# Mutating a minibinder against the slr0064 THUMP domain

The binder covered a mostly helical surface on the THUMP domain of slr0064, a putative RNA methyltransferase from Synechocystis sp. Aromatic and aliphatic side chains filled the middle of this patch, with a polar loop on one side and basic residues on the other.

Target sequence: LLYRINLWSRLIYRVLMPMATVKAFNAQDLYRSIKKIDWDEYFSPEQTLQINCTGKNPQLNHSHFTALQVKNAIVDQQRDRYQRRSSVDLEQPDIVINAHIHQNHCQLSLDS

Starting binder sequence: GPEEERARLLKQIEELKGKIFALINQVQDQISYLEKRKAAGIDPAENERRIKSKKRQMDVVIIYFEAASDTENLKIKLALKIKAVKMLRNIIAQ

Predicted complex (target, then binder):
């Protein structure tokens, strides 16, 4: 069973494409860069969300806090537009976003 | 009136945003400095202890920021952010 799940996970991962690569020199830069993406193209405030963060740079060296900045940028955009936001669901999210920090950039991908 | 109080609270919350980012940058600078000293072999066990301590305290700060994000009560949101600012300053002072 675990072997089948791992193999299926690899097949799903192969289908996924990176969404965007944005500037991410520090927390403020990351927040601003993420908020410029039109998240309505990918999901709606009625869908639940999980952010996974990997990698680091000198100004983004706490992965949990980095993930928080990505989430805040997304939900702040939703609040600005709709006065409502996606809830976070760490167990069964509708949408999983992977944020990978490399040097001064953040690579974003959707993981369904 | 109520609408004027709401506008004042929103302004205070927005003014804290810049300060919060500055404090976050300072904590990140401190952690990066300690990692550099550890990598150079300068007091590596002590510097590792300090890195872990600051990161664990940041985990607590995250709880306050998540709670502030989740509430629509502006008085509560502001109070949680002010508490998080105080906690960030405490981390910086260590």
């Amino acid at each position: 069973l675990l072997y089948r799940i791992n193999l299926w996970s690899r097949l799903i991962y192969r289908v996924l494409m990176p969404m965007a690569t944005v500037k991410a020199f520090n927390a403020q830069d990351l927040y601003r860069s993420i908020k410029k993406i039109d998240w309505d193209e990918y999901f709606s405030p009625e869908q639940t969300l999980q952010i996974n963060c990997t990698g680091k740079n000198p100004q983004l060296n706490h992965s949990h806090f980095t993930a928080l900045q990505v989430k805040n940028a997304i939900v702040d955009q939703q609040r600005d537009r709709y006065q409502r936001r996606s809830s976070v669901d760490l167990e069964q999210p509708d949408i999983v976003i992977n944020a990978h920090i490399h040097q001064n950039h953040c690579q974003l991908s959707l993981d369904s | 009136g109520p609408e004027e109080e709401r506008a004042r609270l929103l302004k205070q919350i927005e003014e804290l945003k810049g300060k919060i980012f500055a404090l976050i940058n300072q904590v990140q600078d401190q952690i990066s400095y300690l990692e550099k000293r550890k990598a150079a072999g300068i007091d590596p066990a002590e510097n590792e202890r300090r890195i872990k301590s600051k990161k664990r305290q940041m985990d607590v700060v995250i709880i306050y920021f998540e709670a502030a994000s989740d509430t629509e009560n502006l008085k509560i949101k502001l109070a949680l952010k002010i508490k998080a600012v105080k906690m960030l300053r405490n981390i910086i002072a260590q």

All structures and outcomes described here were predicted by a computational model, and none was verified by measurement.

## Asp29Leu/Asp70Trp

In the starting binder, Asp29 on helix 1 hydrogen-bonded to target Gln59, and Asp70 on helix 2 formed a salt bridge with target Arg85. With Asp29Leu/Asp70Trp, the binder was predicted to hold the target about as firmly, and the start remained the working design. Leu29 rested against target Gln59, while Trp70 only grazed target Arg79, Arg85 and Ser87. Neither aspartate seemed essential, although opposing effects could have cancelled.

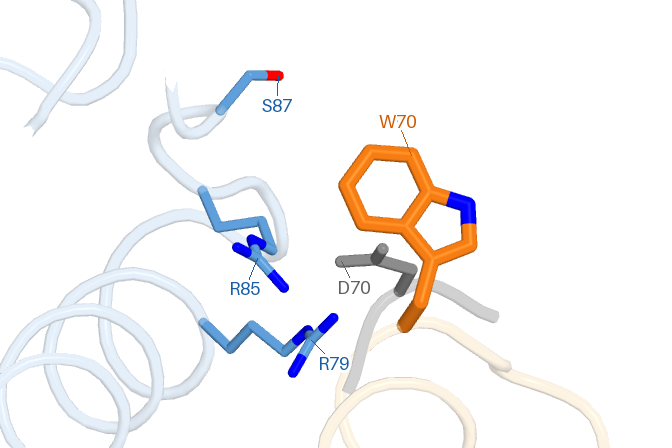
Asp70Trp near target Arg79, Arg85 and Ser87, with the old side chain gray, the new one orange and target residues blue. Dashes in these pictures mark polar contacts in a single prediction; the description keeps to bonds found in a majority of the models.

## Phe21Leu/Glu72Ile

Binder Phe21 on helix 1 lay against target Ala27, Gln28 and Tyr31, and Glu72, in a binder loop, paired with target Arg79. For Phe21Leu/Glu72Ile, predicted affinity fell far below that of the working design. The binder could no longer be placed reliably. Losing the ring, the charge or both could have been responsible.

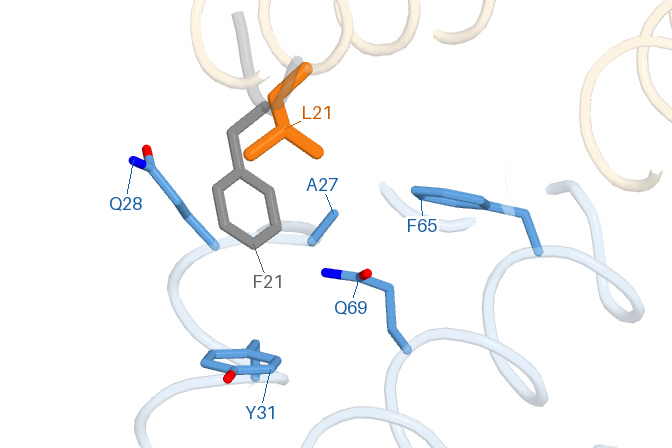
Phe21Leu with target Ala27, Gln28 and Tyr31.

## Asp59Gln/Glu66Trp

On binder helix 2, Asp59 hydrogen-bonded to target His62, while Glu66 touched target Leu68 and paired with Lys71. Comparing Asp59Gln/Glu66Trp with the working design gave a large predicted advantage to the working design. No dependable binding arrangement emerged, perhaps because polar anchors were lost or the tryptophan did not fit.

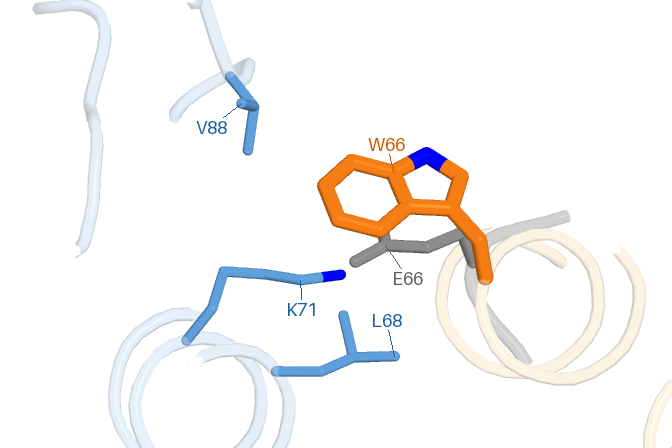
Glu66Trp with target Leu68, Lys71 and Val88.

## Phe65Leu

The binder's Phe65, on helix 2, sat against the target's own Phe65 and Leu68. Phe65Leu behaved as an improved binder in the model and became the working design. The leucine only brushed those residues, so added contact did not explain the gain. A smaller hydrophobic side chain may have let the helix settle more comfortably.

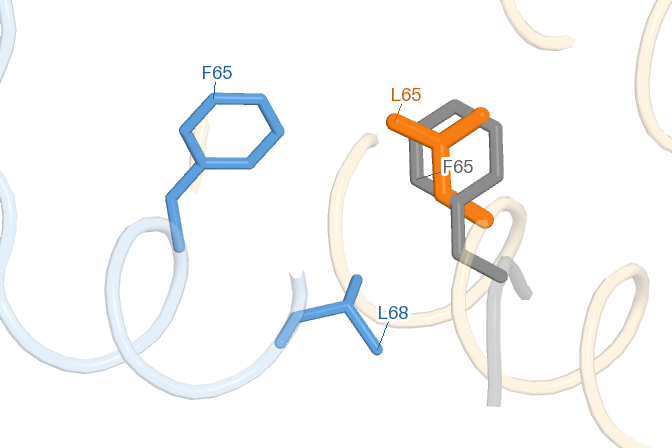
Binder mutation Phe65Leu facing target Phe65 and Leu68.

## Ser69Trp

Ser69 on binder helix 2 hydrogen-bonded to target Asn72 and, through its backbone, to target Arg79. Ser69Trp left a weaker predicted binder. The tryptophan spread across target Asn72, Val75, Asp76, Arg79 and Arg85 and hydrogen-bonded to Asp76, but binder Lys17 and Phe21 lost interactions with target Tyr31. Its bulk probably shifted the binder at the expense of distant contacts.

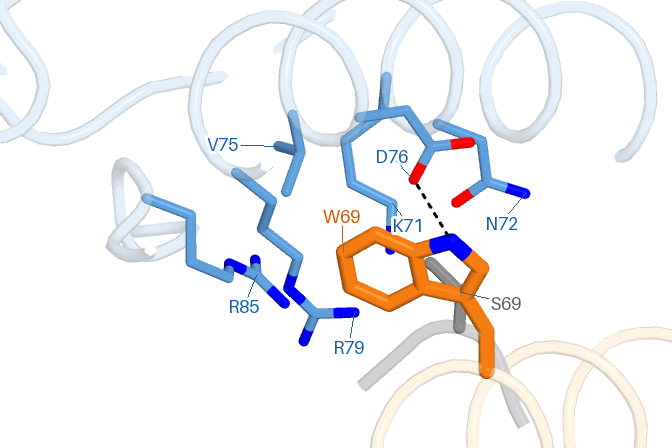
Ser69Trp among target Asn72, Val75, Asp76, Arg79 and Arg85.

## Ile31His/Ser69Asn

Ile31 on binder helix 1 lightly touched target Asn61, while Ser69 bonded to target Asn72 and Arg79. After Ile31His/Ser69Asn, the complex was expected to form far less readily. His31 leaned on target Asn61, and Asn69 exchanged the hydrogen bond to target Asn72 for side-chain bonds to Asp76 and Arg79. These contacts did not explain so large a loss or show which mutation caused it.

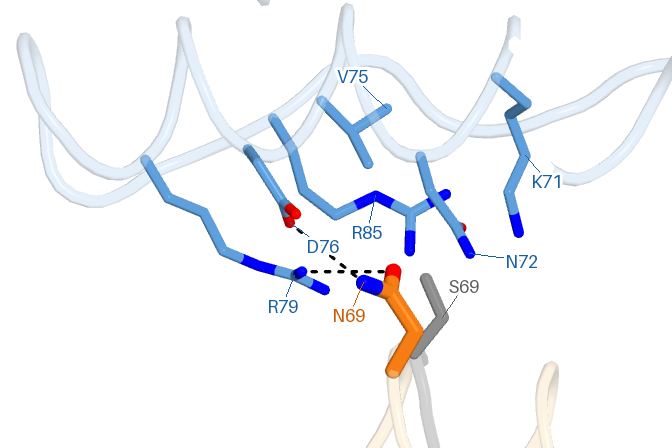
Ser69Asn with target Asn72, Asp76 and Arg79.

## Glu72Trp

The binder's loop residue Glu72 formed a salt bridge with target Arg79. With Glu72Trp, the modelled binder held the target less firmly. The tryptophan lay along target Arg79, Gln83 and Arg84, but this broader contact apparently could not replace a negative charge beside a basic surface.

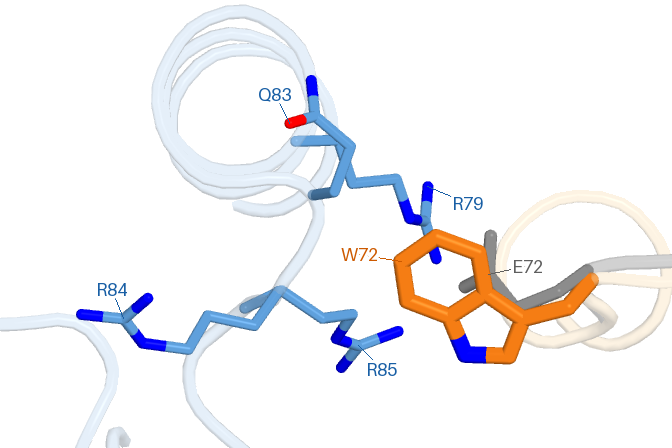
Glu72Trp beside target Arg79, Gln83, Arg84 and Arg85.

## Ile62Tyr/Asp70Trp

Ile62 on binder helix 2 nestled against target His62, His64 and Phe65, and Asp70 by now paired with target Lys71 and Arg85. For Ile62Tyr/Asp70Trp, computed affinity dropped sharply relative to the working design, and the binder's placement became uncertain. Crowding by tyrosine was a plausible cause, since Asp70Trp had been tolerated in the first step, but neither mutation was tested alone.

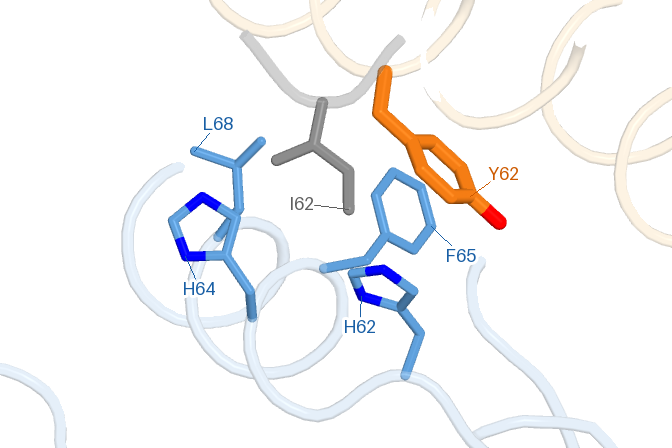
Ile62Tyr facing target His62, His64, Phe65 and Leu68.

## Ile62Val

This step shortened binder Ile62, which contacted target His62, His64 and Phe65, by one carbon. Against the working design, Ile62Val had a large advantage in predicted binding and was carried forward. Valine kept the contacts with target His64 and Phe65, while binder Gln28, Ile31 and Ser32 regained interactions with target Asn61. The smaller branched side chain probably allowed helix 1 to seat against the target's polar loop.

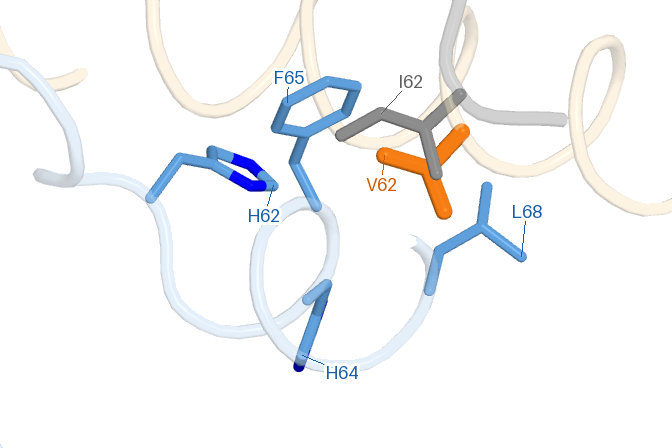
Ile62Val facing target His62, His64, Phe65 and Leu68.

## Lys17Trp

Lys17 on binder helix 1 lay along target Tyr31 and hydrogen-bonded to it. Lys17Trp behaved as a compromised binder in the prediction. Tryptophan merely skimmed target Gln69, and binder Phe21 also lost contact with Tyr31, although Val62 gained contact with target Leu68. Lysine's flexible chain and polar tip seemed to suit the tyrosine better than a rigid ring did.

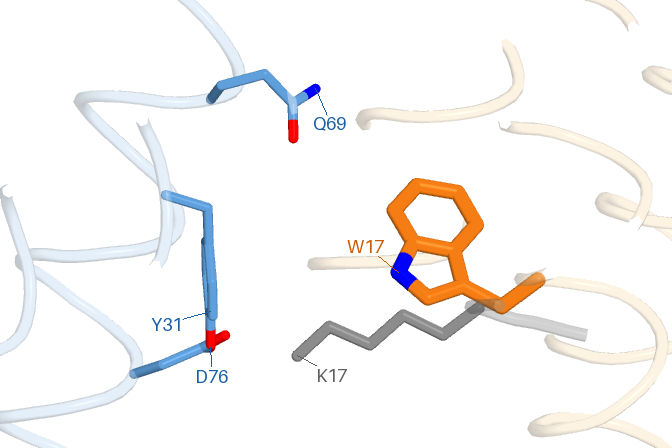
Lys17Trp with target Tyr31, Gln69 and Asp76.

## Ile24Ala/Asp29Gly

On binder helix 1, Ile24 touched target Phe65 and Asp29 hydrogen-bonded to target Gln59. Ile24Ala/Asp29Gly left a stronger predicted binder, and both mutations entered the working design. Ala24 still reached target Phe65, whereas Gly29 hardly met target Pro58 and Gln59. Binder Asn25 and Gln28 gained hydrogen bonds with target Gln59, though Gln28 gave one up with Asn61. Reduced bulk may have brought the helix closer to the loop, but the credit could not be divided between the mutations.

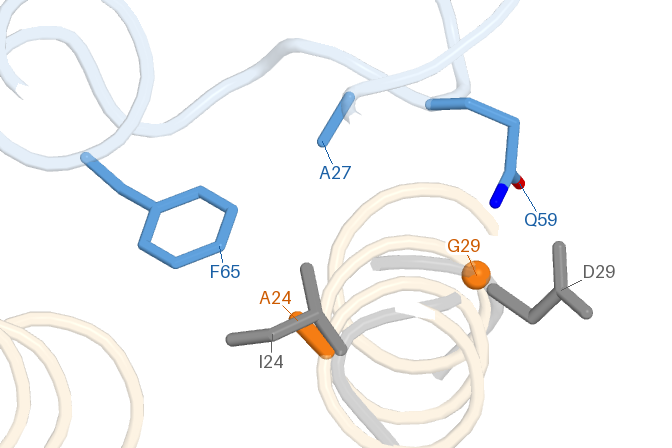
Ile24Ala/Asp29Gly with target Ala27, Gln59 and Phe65.

## Phe21Gln

Binder Phe21 still covered target Ala27, Gln28 and Tyr31. After Phe21Gln, the complex was predicted to form less readily. Glutamine retained only the contact with target Gln28, and binder Asn25 and Ser32 lost hydrogen bonds to the target's polar loop. The aromatic ring probably steadied helix 1 as well as covering its own patch.

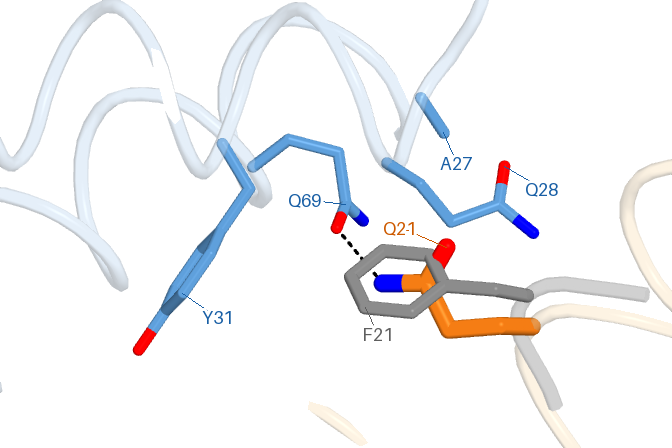
Phe21Gln with target Ala27, Gln28, Tyr31 and Gln69.

## Phe21Asn/Leu65Ile

This step replaced binder Phe21, over target Ala27, Gln28 and Tyr31, together with Leu65, which now rested on target Phe65. With Phe21Asn/Leu65Ile, the binder was expected to hold the target less firmly. Ile65 reached target Phe65 and Leu68, but Asn21 found no lasting partner, and helix 1 lost interactions with target Tyr31, Pro58 and Gln59. This fitted a need for the ring at position 21, though the isoleucine's effect remained unresolved.

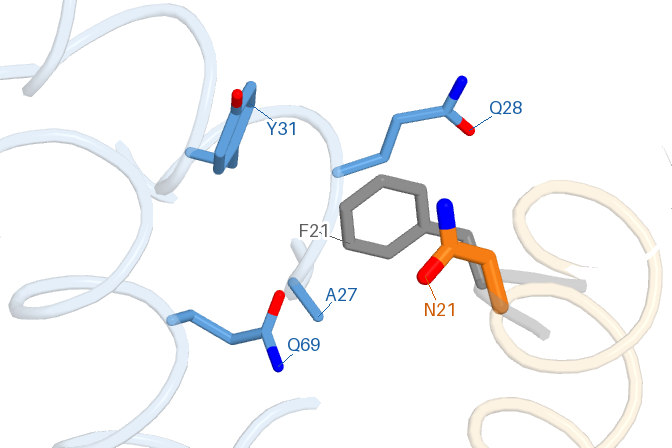
Phe21Asn with target Ala27, Gln28, Tyr31 and Gln69.

## Val62Lys/Asp70Asn

Binder Val62 sat against target His64 and Phe65, while Asp70 formed salt bridges with target Lys71 and Arg85. For Val62Lys/Asp70Asn, predicted affinity decreased greatly relative to the working design. The model found no convincing placement. A long, charged side chain probably suited the snug site at 62 poorly, and neutralizing Asp70 may have added to the cost.

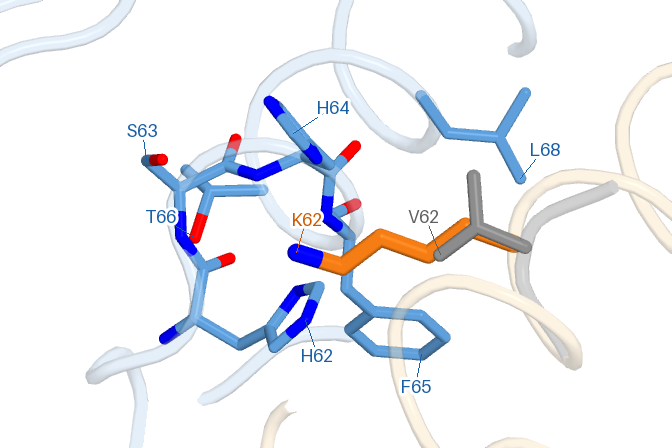
Val62Lys, laid onto the earlier design's pose, near target His62, His64, Phe65 and Leu68.

## Gln28Phe

The binder's Gln28, on helix 1, lay against target Gln59 and Asn61 and hydrogen-bonded to their backbones. In predicted binding, Gln28Phe roughly tied with the working design and was not adopted. Phenylalanine contacted target Gln59, Asn61, His62 and Phe65, and its own backbone kept a bond to Asn61. Wider packing apparently offset the lost side-chain hydrogen bonds.

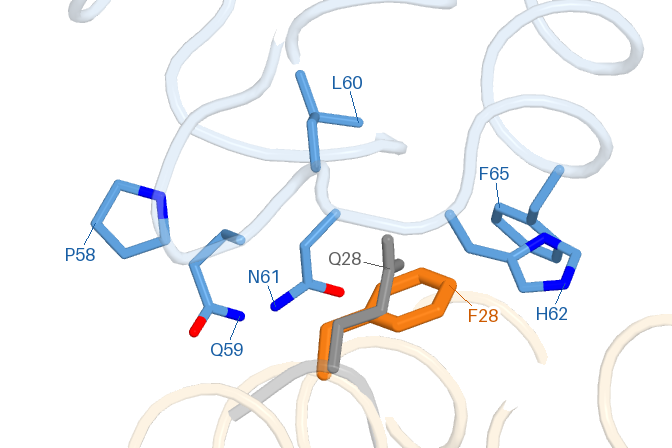
Binder mutation Gln28Phe with target Gln59, Asn61, His62 and Phe65.

## Lys17Ile

Binder Lys17 still offered target Tyr31 both packing and a hydrogen bond. Lys17Ile behaved as a severely compromised binder in the model. Isoleucine made only glancing contact with target Ala27 and Gln69. Like tryptophan, it failed to engage Tyr31, suggesting that lysine's reach and amino group mattered.

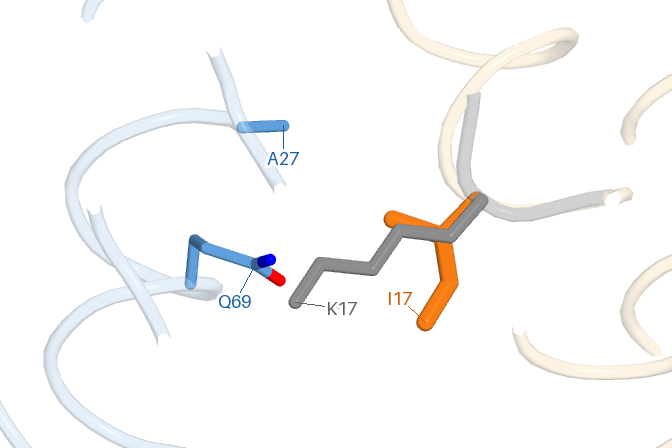
Lys17Ile near target Ala27 and Gln69, with the old binder laid onto the new pose.

## Glu72Asp

Binder Glu72 remained paired with target Arg79. Glu72Asp left a binder predicted to be about equally good, so the working design kept glutamate. The shorter aspartate scarcely reached Arg79. Taken with the tryptophan result, this suggested that a nearby negative charge mattered more than a close salt bridge.

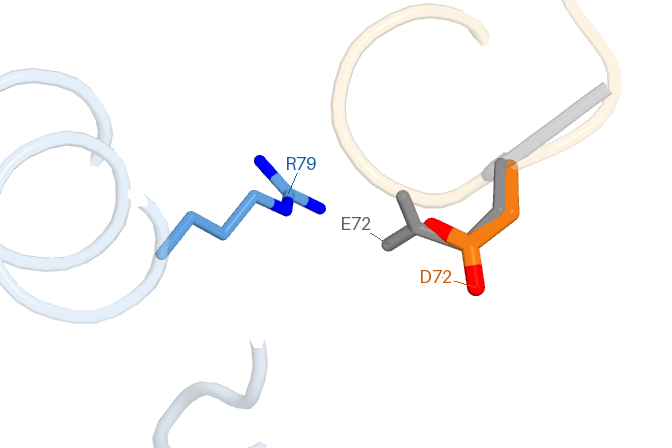
Glu72Asp beside target Arg79.

## Ile24Ala/Asp29Gly/Ile62Val/Phe65Leu

The highest-ranked design carried these four mutations, each to a smaller side chain. It was predicted to bind far better than the start, and its interface was modelled with confidence.

Final binder sequence: GPEEERARLLKQIEELKGKIFALANQVQGQISYLEKRKAAGIDPAENERRIKSKKRQMDVVVIYLEAASDTENLKIKLALKIKAVKMLRNIIAQ

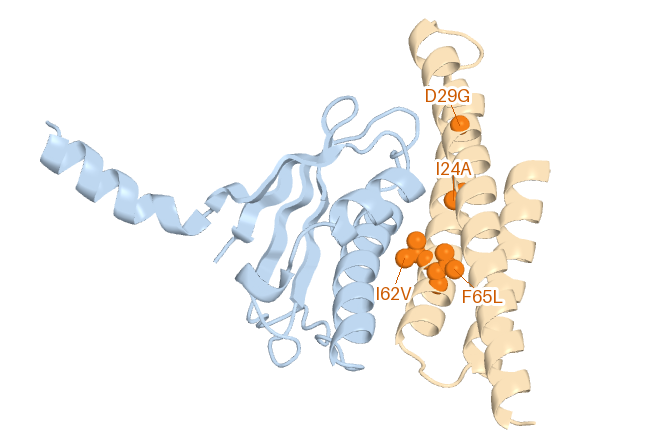
The final complex, with the target pale blue, the binder pale orange and the side chains that differ from the start as orange spheres.

On binder helix 1, the predictions favored lysine at 17 and phenylalanine at 21 against target Tyr31, and small residues at 24 and 29, tested as a pair. Binder Asn25, Gln28 and Ser32 hydrogen-bonded to the target's polar loop, although phenylalanine served about as well at 28. On helix 2, they favored modest aliphatic side chains over target Phe65, with valine at 62 and leucine at 65, and a small serine at 69.

Around this core, the favored binder kept Asp59 beside target His62 and His64, and acids at 66, 70 and 72 facing target Lys71, Arg85 and Arg79. Of these acids, only position 72 was tested alone, and Asp70 appeared replaceable in one pairing. The predictions argued against removing the ring at 21, placing hydrophobic residues at 17 or 72, or adding bulk at 69, and, from paired mutations only, against a large or charged residue at 62.